The target, a VOC domain-containing protein from the PVC group: MNVERVKYVIWANDMDRALNFYETVFDGEIAKRSEVISEVVVAGATIGIHGGGEGSVTWTGMTFQVADVVQGASEVKAAGGTLTREPQEEDGEPPHLAMCRDPEGNEFMLTRKRS

The starting binder, an antibody Fv: VH: QVQLQQSGGGSVKPGGSLKLSCSASGFSLTGGFVSWVRQTPEKRLEWVASMFSKDTTKYPDTVKGRFTISRDTVKNIVYLQMSSLRSEDTAMYYCVRLKRFGYYWGQGTTVTVSS VL: DVLLTQTPLSLPVSLGEQASISCRSSQSLEDDDDYTYQEWYLQKPGQSPKLLIYKVSNRASGVPDRFSGSGSGTDFTLKISRVEAEDLGIYYCFQPLDVVLTFGGGTKLEIK

Structure prediction before any mutation:
């Protein structure tokens, strides 16, 4: 099988709110904007966002690797997301995982590269 | 269970006004894409209003300036305010809401404009 | 403006026959990712329209496999391999091009 493209699709009730979240939190580039299907590119990966979401909590399997998970978690909250599992507060070794939800109910992880 | 329950409608003389209501249950209308579609006596389906992100609205020229779509996000109700009604506005009016595949449709509300 | 032209407008059939309904769009309904803004709806007497086919060829939940959709670009077809009495009603071609909803003129499927 010769794969030409991989795209993830998530669901949004409010398309502008969803696009603003991924643009603000992850510096996503909006490659296509429509109320039915939009596309945001984050670090070369395409996230399709389909309208007609109903706010249902959905585990997407998306994982965003960032330099600082605690800082990233704060940015998620500031942009209207929530945490479903807080990064662990520790001296010496920064947390490597946070469990997050965007404003539309799509759940994802923040991770960091281990030293 | 997701449902759109419509109310309002009835008979009015030309030049009259009516306000249609569409109450949603099982999902939020906040920020979502909703529309009004009418079915004429000839069984043609015609789009008459859309409301989407940031409460932005759009109308076809045939009703622009006479019809206004709005929503109450606390009560989870979408409205269609119709004014300066004409005989050609006689139709079954449906509220519709974008879903993951296709649209949810209300049960329909009859509007009759006649002398 | 997108215009959807359905043919025929009236389709009398015998039970058990195949039925075929055509829809032509004034502009392409495709995008780069094979997403095509084309659907088929059935409205039975006294009911709201109900989704049969989305994205050209995907049957909605509960729709029997005797219904099939096909097409690309501007030309789309709905086929019913063996018409049953419950299939009677009006069929609409539909496209939700962003925030503007466009319907075909409808095809009334009825018994000869």
């Amino acid at each position: 099988m010769n794969v030409e493209r991989v795209k993830y699709v998530i669901w949004a009730n409010d398309m502008d709110r969803a696009l603003n979240f991924y643009e603000t939190v992850f510096d996503g580039e909006i490659a296509k904007r429509s109320e039915v299907i939009s596309e945001v590119v984050v670090a070369g990966a395409t996230i399709g966002i389909h309208g007609g979401g109903e706010g249902s909590v959905t585990w997407t399997g998306m994982t965003f690797q960032v330099a600082d998970v605690v800082q990233g978690a704060s940015e998620v909250k500031a942009a209207g997301g929530t945490l479903t599992r807080e990064p662990q507060e520790e001296d010496g070794e920064p947390p490597h995982l946070a469990m997050c939800r965007d404003p539309e109910g799509n759940e994802f992880m923040l991770t960091r590269k281990r030293s | 269970q997701v449902q759109l329950q419509q109310s309002g409608g009835g008979s009015v003389k030309p030049g009259g006004s009516l306000k249609l209501s569409c109450s949603a249950s099982g999902f939020s209308l906040t920020g979502g894409f909703v529309s009004w579609v009418r079915q004429t006596p000839e069984k043609r389906l015609e789009w008459v209003a859309s409301m989407f992100s940031k409460d932005t609205t759009k109308y076809p020229d045939t009703v622009k300036g006479r019809f206004t779509i709005s929503r109450d996000t606390v009560k989870n109700i979408v409205y269609l305010q119709m004014s300066s009604l004409r005989s050609e506005d006689t139709a079954m009016y449906y509220c519709v809401r974008l879903k993951r595949f296709g649209y949810y449709w209300g049960q329909g509300t009859t509007v009759t404009v006649s002398s | 403006d997108v215009l959807l032209t359905q043919t025929p407008l009236s389709l009398p059939v015998s039970l058990g026959e195949q039925a075929s309904i055509s829809c032509r769009s004034s502009q392409s309904l495709e995008d780069d990712d094979d997403y095509t803004y084309q659907e088929w709806y059935l409205q039975k007497p006294g009911q709201s329209p109900k989704l049969l086919i989305y994205k050209v060829s995907n049957r909605a939940s509960g729709v029997p496999d005797r219904f099939s959709g096909s097409g690309s670009g501007t030309d789309f077809t709905l086929k019913i391999s063996r018409v049953e009495a419950e299939d009677l009603g009006i069929y609409y071609c539909f496209q939700p091009l962003d925030v503007v909803l466009t319907f075909g003129g409808g095809t009334k499927l009825e018994i000869k």

Binder residues carry H: (heavy) or L: (light), numbered sequentially along each chain; target residues have no prefix. The heavy chain meets Trp11, Asn13, Asp16, Glu35 and the Gly51–Glu54 stretch. The light chain meets Ser34, Glu35 and the basic Arg5, Lys7 and Lys32. All structures and outcomes here are computed predictions, not assay results.

## Step 1

Problem: How does H:F33M + L:P96D alter the interaction with the target?

Solution: The predicted interaction is diminished. H:Met33 grazes Glu35 where phenylalanine grazed Asn13, and L:Asp96, like proline, only brushes Val36. A charge beside valine may be costly, but these faint contacts explain little. The starting design remains the current lead.

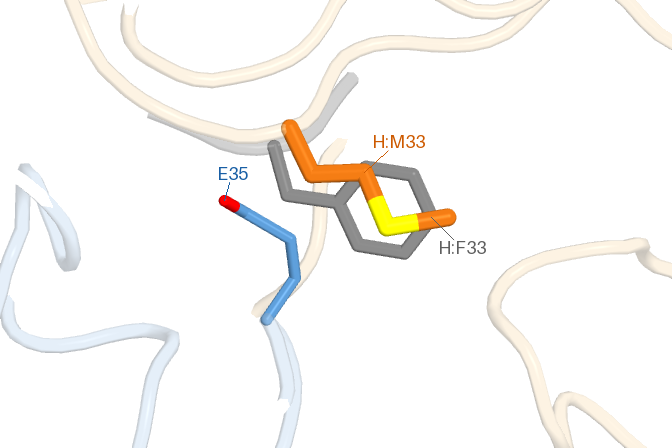
H:F33M near Glu35, with the old side chain gray, the new orange and the target blue. These views use one predicted model apiece and draw its polar contacts as dashes; a bond that most other predictions lack is treated as absent in the text.

## Step 2

Problem: Will H:F52A + L:Y37F let the binder engage the target more strongly?

Solution: Yes, more strongly, as modelled. H:Ala52 still rests against Glu35, so the ring seems dispensable. L:Tyr37 had no lasting contact, whereas phenylalanine, lacking the hydroxyl, settles against nonpolar Val36 and Ile37. This becomes the current lead.

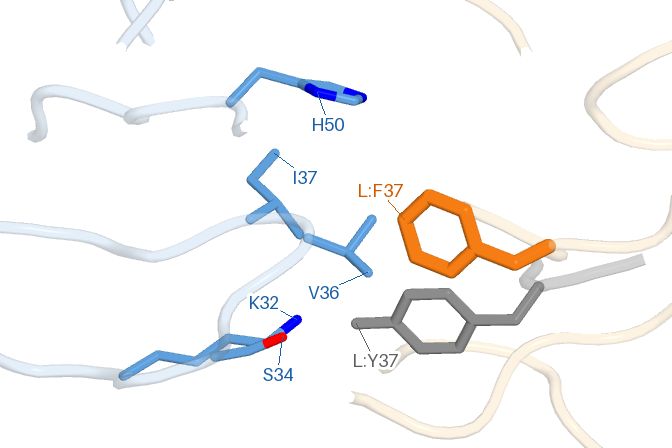
L:Y37F with Val36, Ile37 and His50.

## Step 3

Problem: Is H:S53Y + H:L98Q likely to strengthen binding?

Solution: No, it is predicted to weaken it greatly, and no reliable bound arrangement emerges. In the current lead, H:Ser53 hydrogen-bonds to Glu35 and the Asp16 backbone, while H:Leu98 covers Gly51 and Gly52. Tyrosine may not fit serine's space.

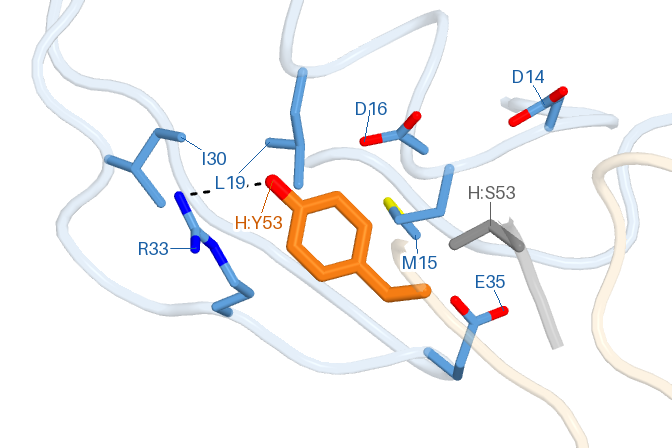
H:S53Y with Met15, Asp16 and Glu35.

## Step 4

Problem: True or false: H:R97Q + H:L98Q binds less tightly than the current lead?

Solution: True, computed binding is weaker. Shortening H:Arg97 removes its hydrogen bonds to Asn13 and the Gly53 backbone. H:Gln98 keeps the glycine contacts and bonds to the backbones of Glu35 and Gly52, apparently without making up the difference.

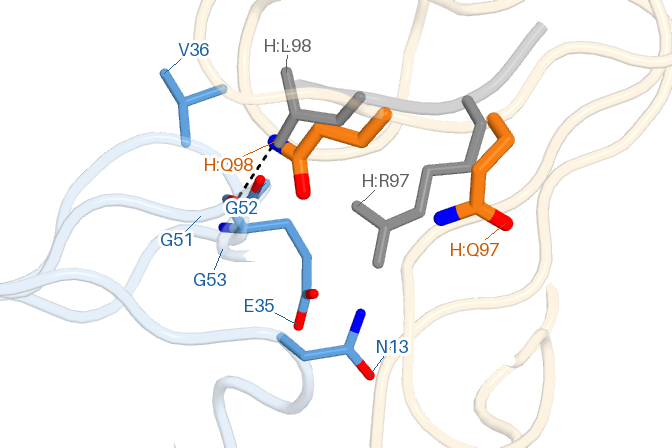
H:R97Q + H:L98Q with Asn13, Glu35 and Gly51–Gly53.

## Step 5

Problem: Does H:S53L + H:F101L hold onto the target as well as before?

Solution: No, its predicted hold is far weaker. H:Leu53 lies against Met15 and Arg33–Glu35 but loses serine's hydrogen bonds, and its bulk may disturb neighbouring contacts. Neither residue at H:101 engages the target consistently.

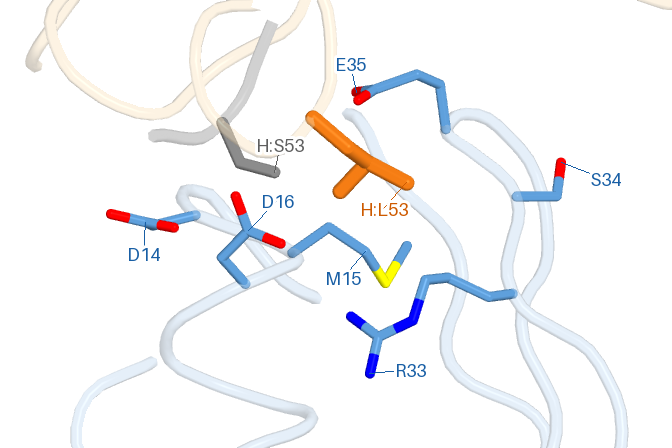
H:S53L with Met15, Asp16 and Arg33–Glu35.

## Step 6

Problem: What does H:A52S + H:F101L do to affinity?

Solution: It leaves predicted affinity about the same, so the current lead stays. H:Ser52 meets Glu35 as alanine did. H:F101L appears tolerated here, which points to H:S53L as the likelier trouble in step 5.

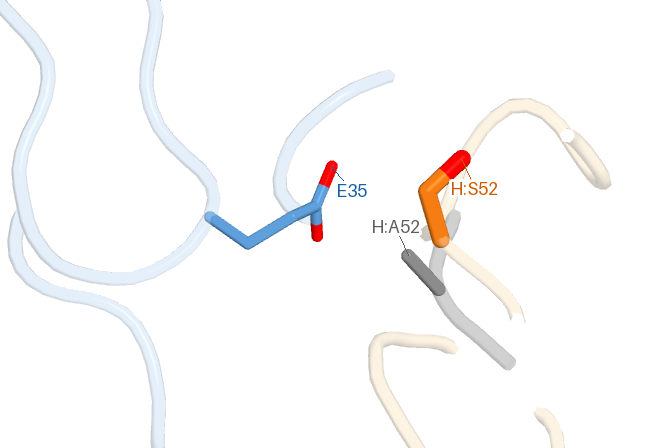
H:A52S beside Glu35.

## Step 7

Problem: How does H:G31N + H:L98S alter the interaction?

Solution: The modelled interaction is sharply diminished, and the binder cannot be placed with confidence. Asparagine may crowd the spot where H:Gly31 skims Asn13–Met15, while serine may cover Gly51 and Gly52 less well than leucine.

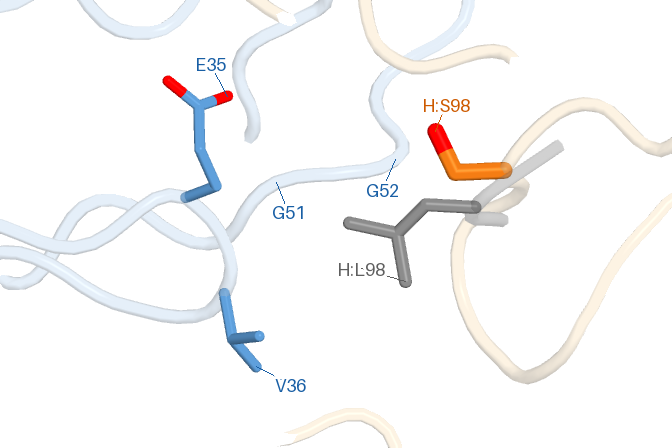
H:L98S with Gly51 and Gly52.

## Step 8

Problem: Will H:K99G + L:D33F let the binder engage more strongly?

Solution: Yes, stronger binding is predicted, and both changes are kept. L:Phe33 trades salt bridges with Arg5 and Lys7 for packing against those long side chains and Thr46, and removes a negative charge near Glu39. Neighbouring L:Asp34 now pairs with Lys7, though it too nears Glu39. H:99 makes only glancing contact either way.

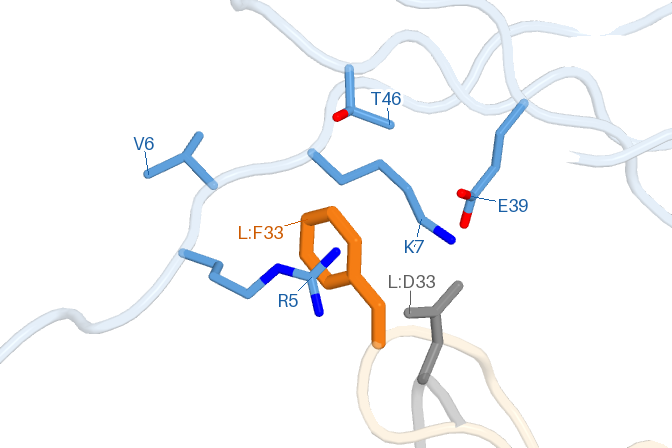
L:D33F with Arg5, Lys7, Glu39 and Thr46.

## Step 9

Problem: Is H:L98Q + H:G99Q + L:F37V likely to strengthen binding?

Solution: No, it is expected to weaken it. The smaller L:Val37 reaches Val36 but loses Ile37 and His50, and H:Gln99 hardly engages. H:Gln98 again adds hydrogen bonds to the target backbone, while H:Val2 loses its packing and H:Tyr104 its hydrogen bond with Glu54.

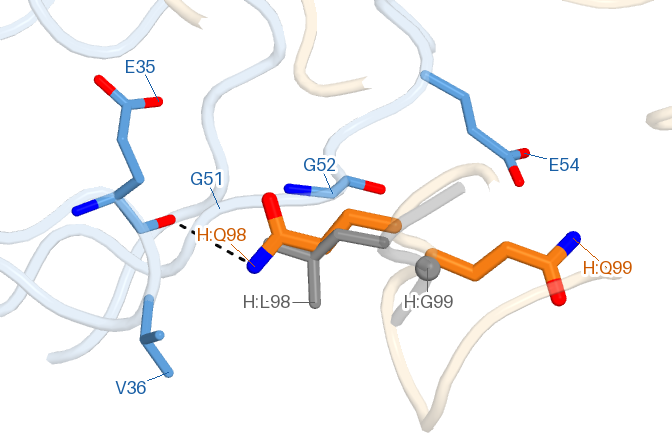
H:L98Q + H:G99Q with Glu35, Gly51, Gly52 and Glu54.

## Step 10

Problem: True or false: H:L98P + L:D31R + L:Y35F binds less tightly than the current lead?

Solution: False; it is predicted to bind more tightly and becomes the current lead. L:Phe35 keeps Ile37 and adds Val9, plausibly because dropping the hydroxyl suits this nonpolar patch. H:Pro98 retains packing against Gly52 alone, and L:Arg31 gives up aspartate's salt bridge to Lys32. Their separate contributions are unknown.

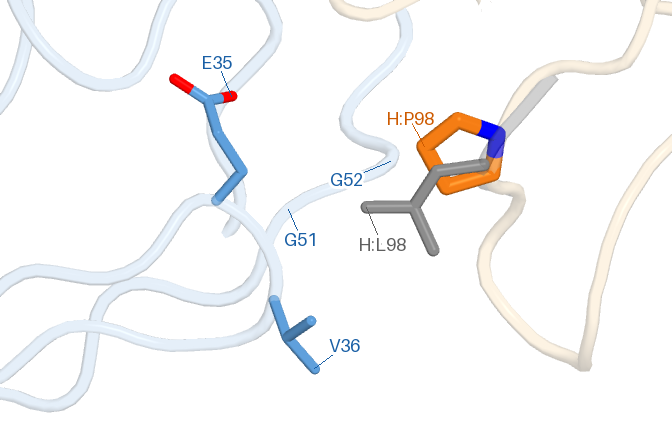
H:L98P with Gly51 and Gly52.

## Step 11

Problem: Does H:G32N + L:D98L still hold on as well?

Solution: No, the computed hold is much poorer, with no convincing complex. L:Asp98 hydrogen-bonds to the Glu35 backbone, which a leucine side chain cannot do. H:Gly32 lies close to Asn13, where asparagine might crowd or reshape the binder's loop.

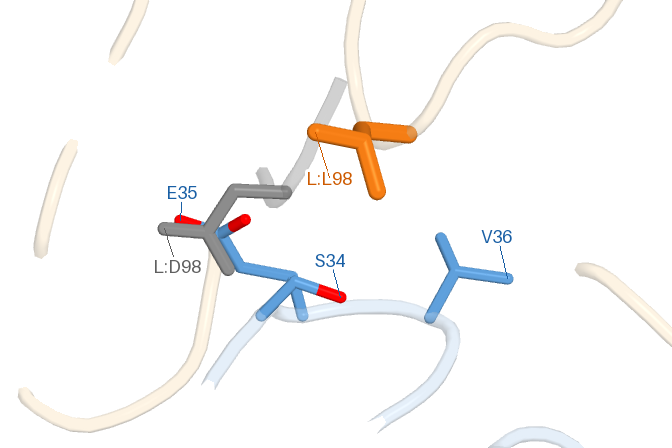
L:D98L with Ser34, Glu35 and Val36.

## Step 12

Problem: What does L:T36I + L:Q38L + L:P96V do to affinity?

Solution: Predicted affinity hardly moves, and the changes are not kept. L:Val96 sits against Val36 as proline did. L:36 and L:38 form no lasting contact before or after, so their extra hydrophobicity seems to go unused.

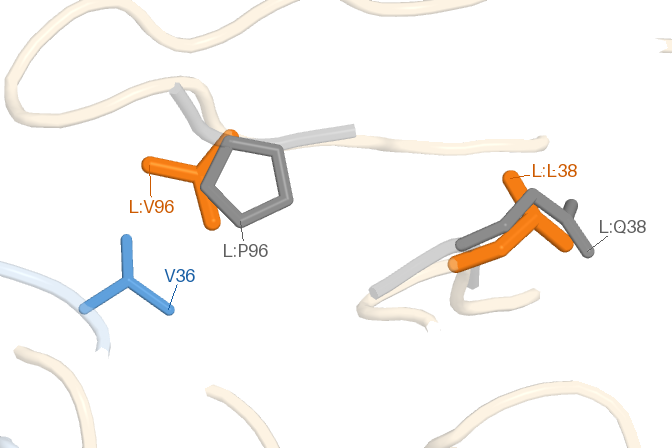
L:Q38L + L:P96V with the target's Val36.

## Step 13

Problem: How does H:R97T + H:G99S + L:D98E alter the interaction?

Solution: The predicted interaction is greatly diminished, leaving no trustworthy structure. Threonine probably cannot reproduce the hydrogen bonds from H:Arg97 to Asn13 and the Gly52–Gly53 backbone. The longer L:Glu98 could miss the Glu35 backbone, and H:Ser99 could restrict its loop.

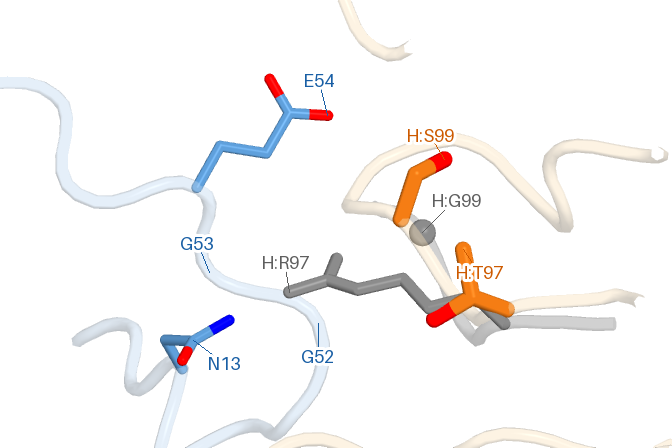
H:R97T + H:G99S with Asn13, Gly52 and Gly53.

## Step 14

Problem: Will H:G31T + H:K54R let the binder engage more strongly?

Solution: No, about as strongly, by prediction. H:Thr31 hydrogen-bonds to Asp14 and H:Arg54 forms a salt bridge with Asp16. However, that arginine nears the like-charged Arg33, and light-chain contacts with Lys7 and Val9 are lost, perhaps cancelling the gains. The current lead stands.

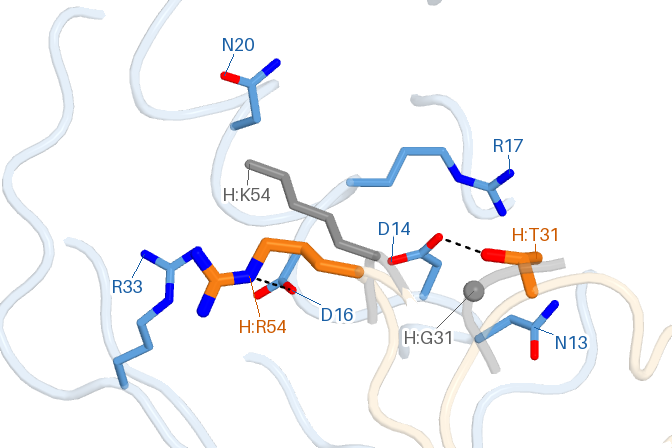
H:G31T + H:K54R with Asp14, Asp16 and Arg33.

## Step 15

Problem: Is L:F35Y + L:F37W likely to strengthen binding?

Solution: No, modelled binding weakens. L:Tyr35 loses Val9 and Ile37, while L:Trp37 keeps His50 but leaves Val36 and Ile37. Larger, more polar rings seem to fit this patch less well than phenylalanine.

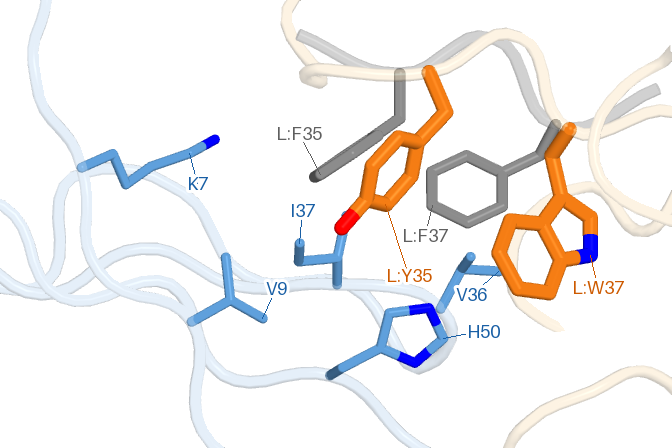
L:F35Y + L:F37W with Val9, Val36, Ile37 and His50.

## Step 16

Problem: True or false: H:R100K + L:D32S + L:P96V binds less tightly than the current lead?

Solution: False; predicted binding is roughly equal. H:Lys100 preserves packing with Trp11, as L:Val96 does with Val36. L:Ser32 exchanges salt bridges to Lys7 and Lys32 for contact with Ile37 and a hydrogen bond to Glu39, apparently an even trade. Nothing is carried forward.

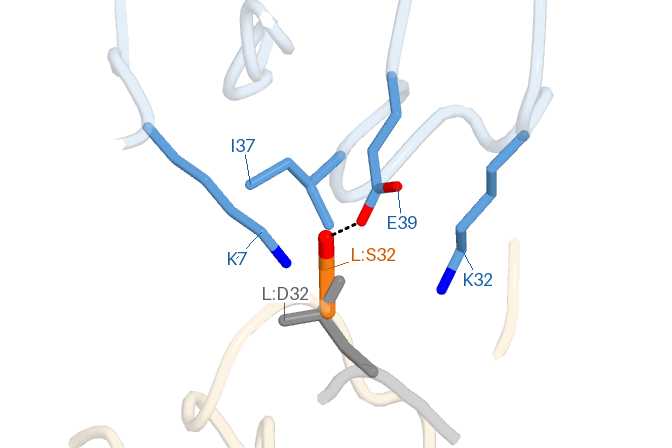
L:D32S with Lys7, Lys32, Ile37 and Glu39.

## Step 17

Problem: Does H:G31P + H:S53G + H:K54R still hold on as well?

Solution: Yes, about as well in the prediction, so the current lead stays. H:Gly53 loses serine's hydrogen bonds, H:Arg54 leaves Asp16, and H:Pro31 only skims the target. New contacts from L:Glu30 to Lys32, Ser34 and Val36 may compensate. Small size may matter more at H:53 than hydrogen bonding.

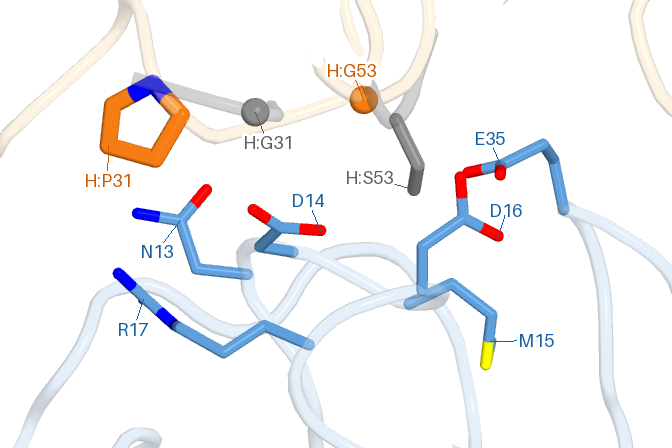
H:G31P + H:S53G with Asp14, Asp16 and Glu35.

## What the target wants

The best design comes from step 10 and carries H:F52A + H:L98P + H:K99G + L:D31R + L:D33F + L:Y35F + L:Y37F. It is predicted to bind far better than the start, with a confidently modelled interface.

Its sequence: VH: QVQLQQSGGGSVKPGGSLKLSCSASGFSLTGGFVSWVRQTPEKRLEWVASMASKDTTKYPDTVKGRFTISRDTVKNIVYLQMSSLRSEDTAMYYCVRPGRFGYYWGQGTTVTVSS VL: DVLLTQTPLSLPVSLGEQASISCRSSQSLERDFDFTFQEWYLQKPGQSPKLLIYKVSNRASGVPDRFSGSGSGTDFTLKISRVEAEDLGIYYCFQPLDVVLTFGGGTKLEIK

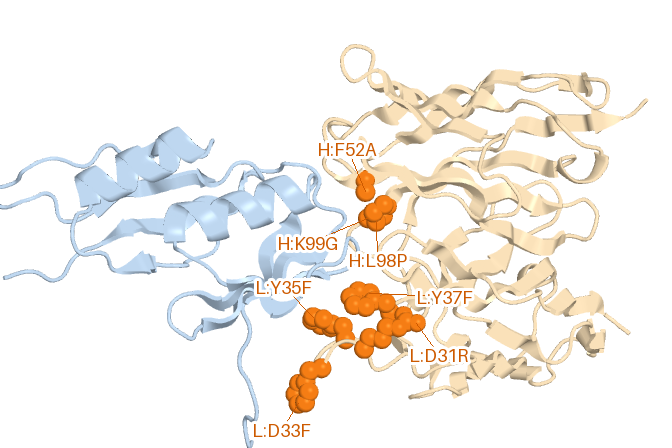
The final complex, with the target pale blue, the binder pale orange and side chains that differ from the start as orange spheres.

Because changes come in groups, preferences at single positions are inferences. On the light chain, the predictions favor phenylalanine at L:35 and L:37 against Val9, Val36, Ile37 and His50, and at L:33 against Arg5. Nearby aspartates pair with the basic residues, and L:Asp98 bonds to the Glu35 backbone.

On the heavy chain, they favor the long reach of H:Arg97 toward Asn13 and the glycine loop, nonpolar proline or leucine at H:98, and small residues at H:52, H:53 and H:99.

They disfavor bulk at H:53, shorter replacements for H:Arg97, polar residues at H:98, and replacing L:Asp98, L:Phe35 or L:Phe37. Extra hydrogen bonds or salt bridges do not reliably improve predicted binding.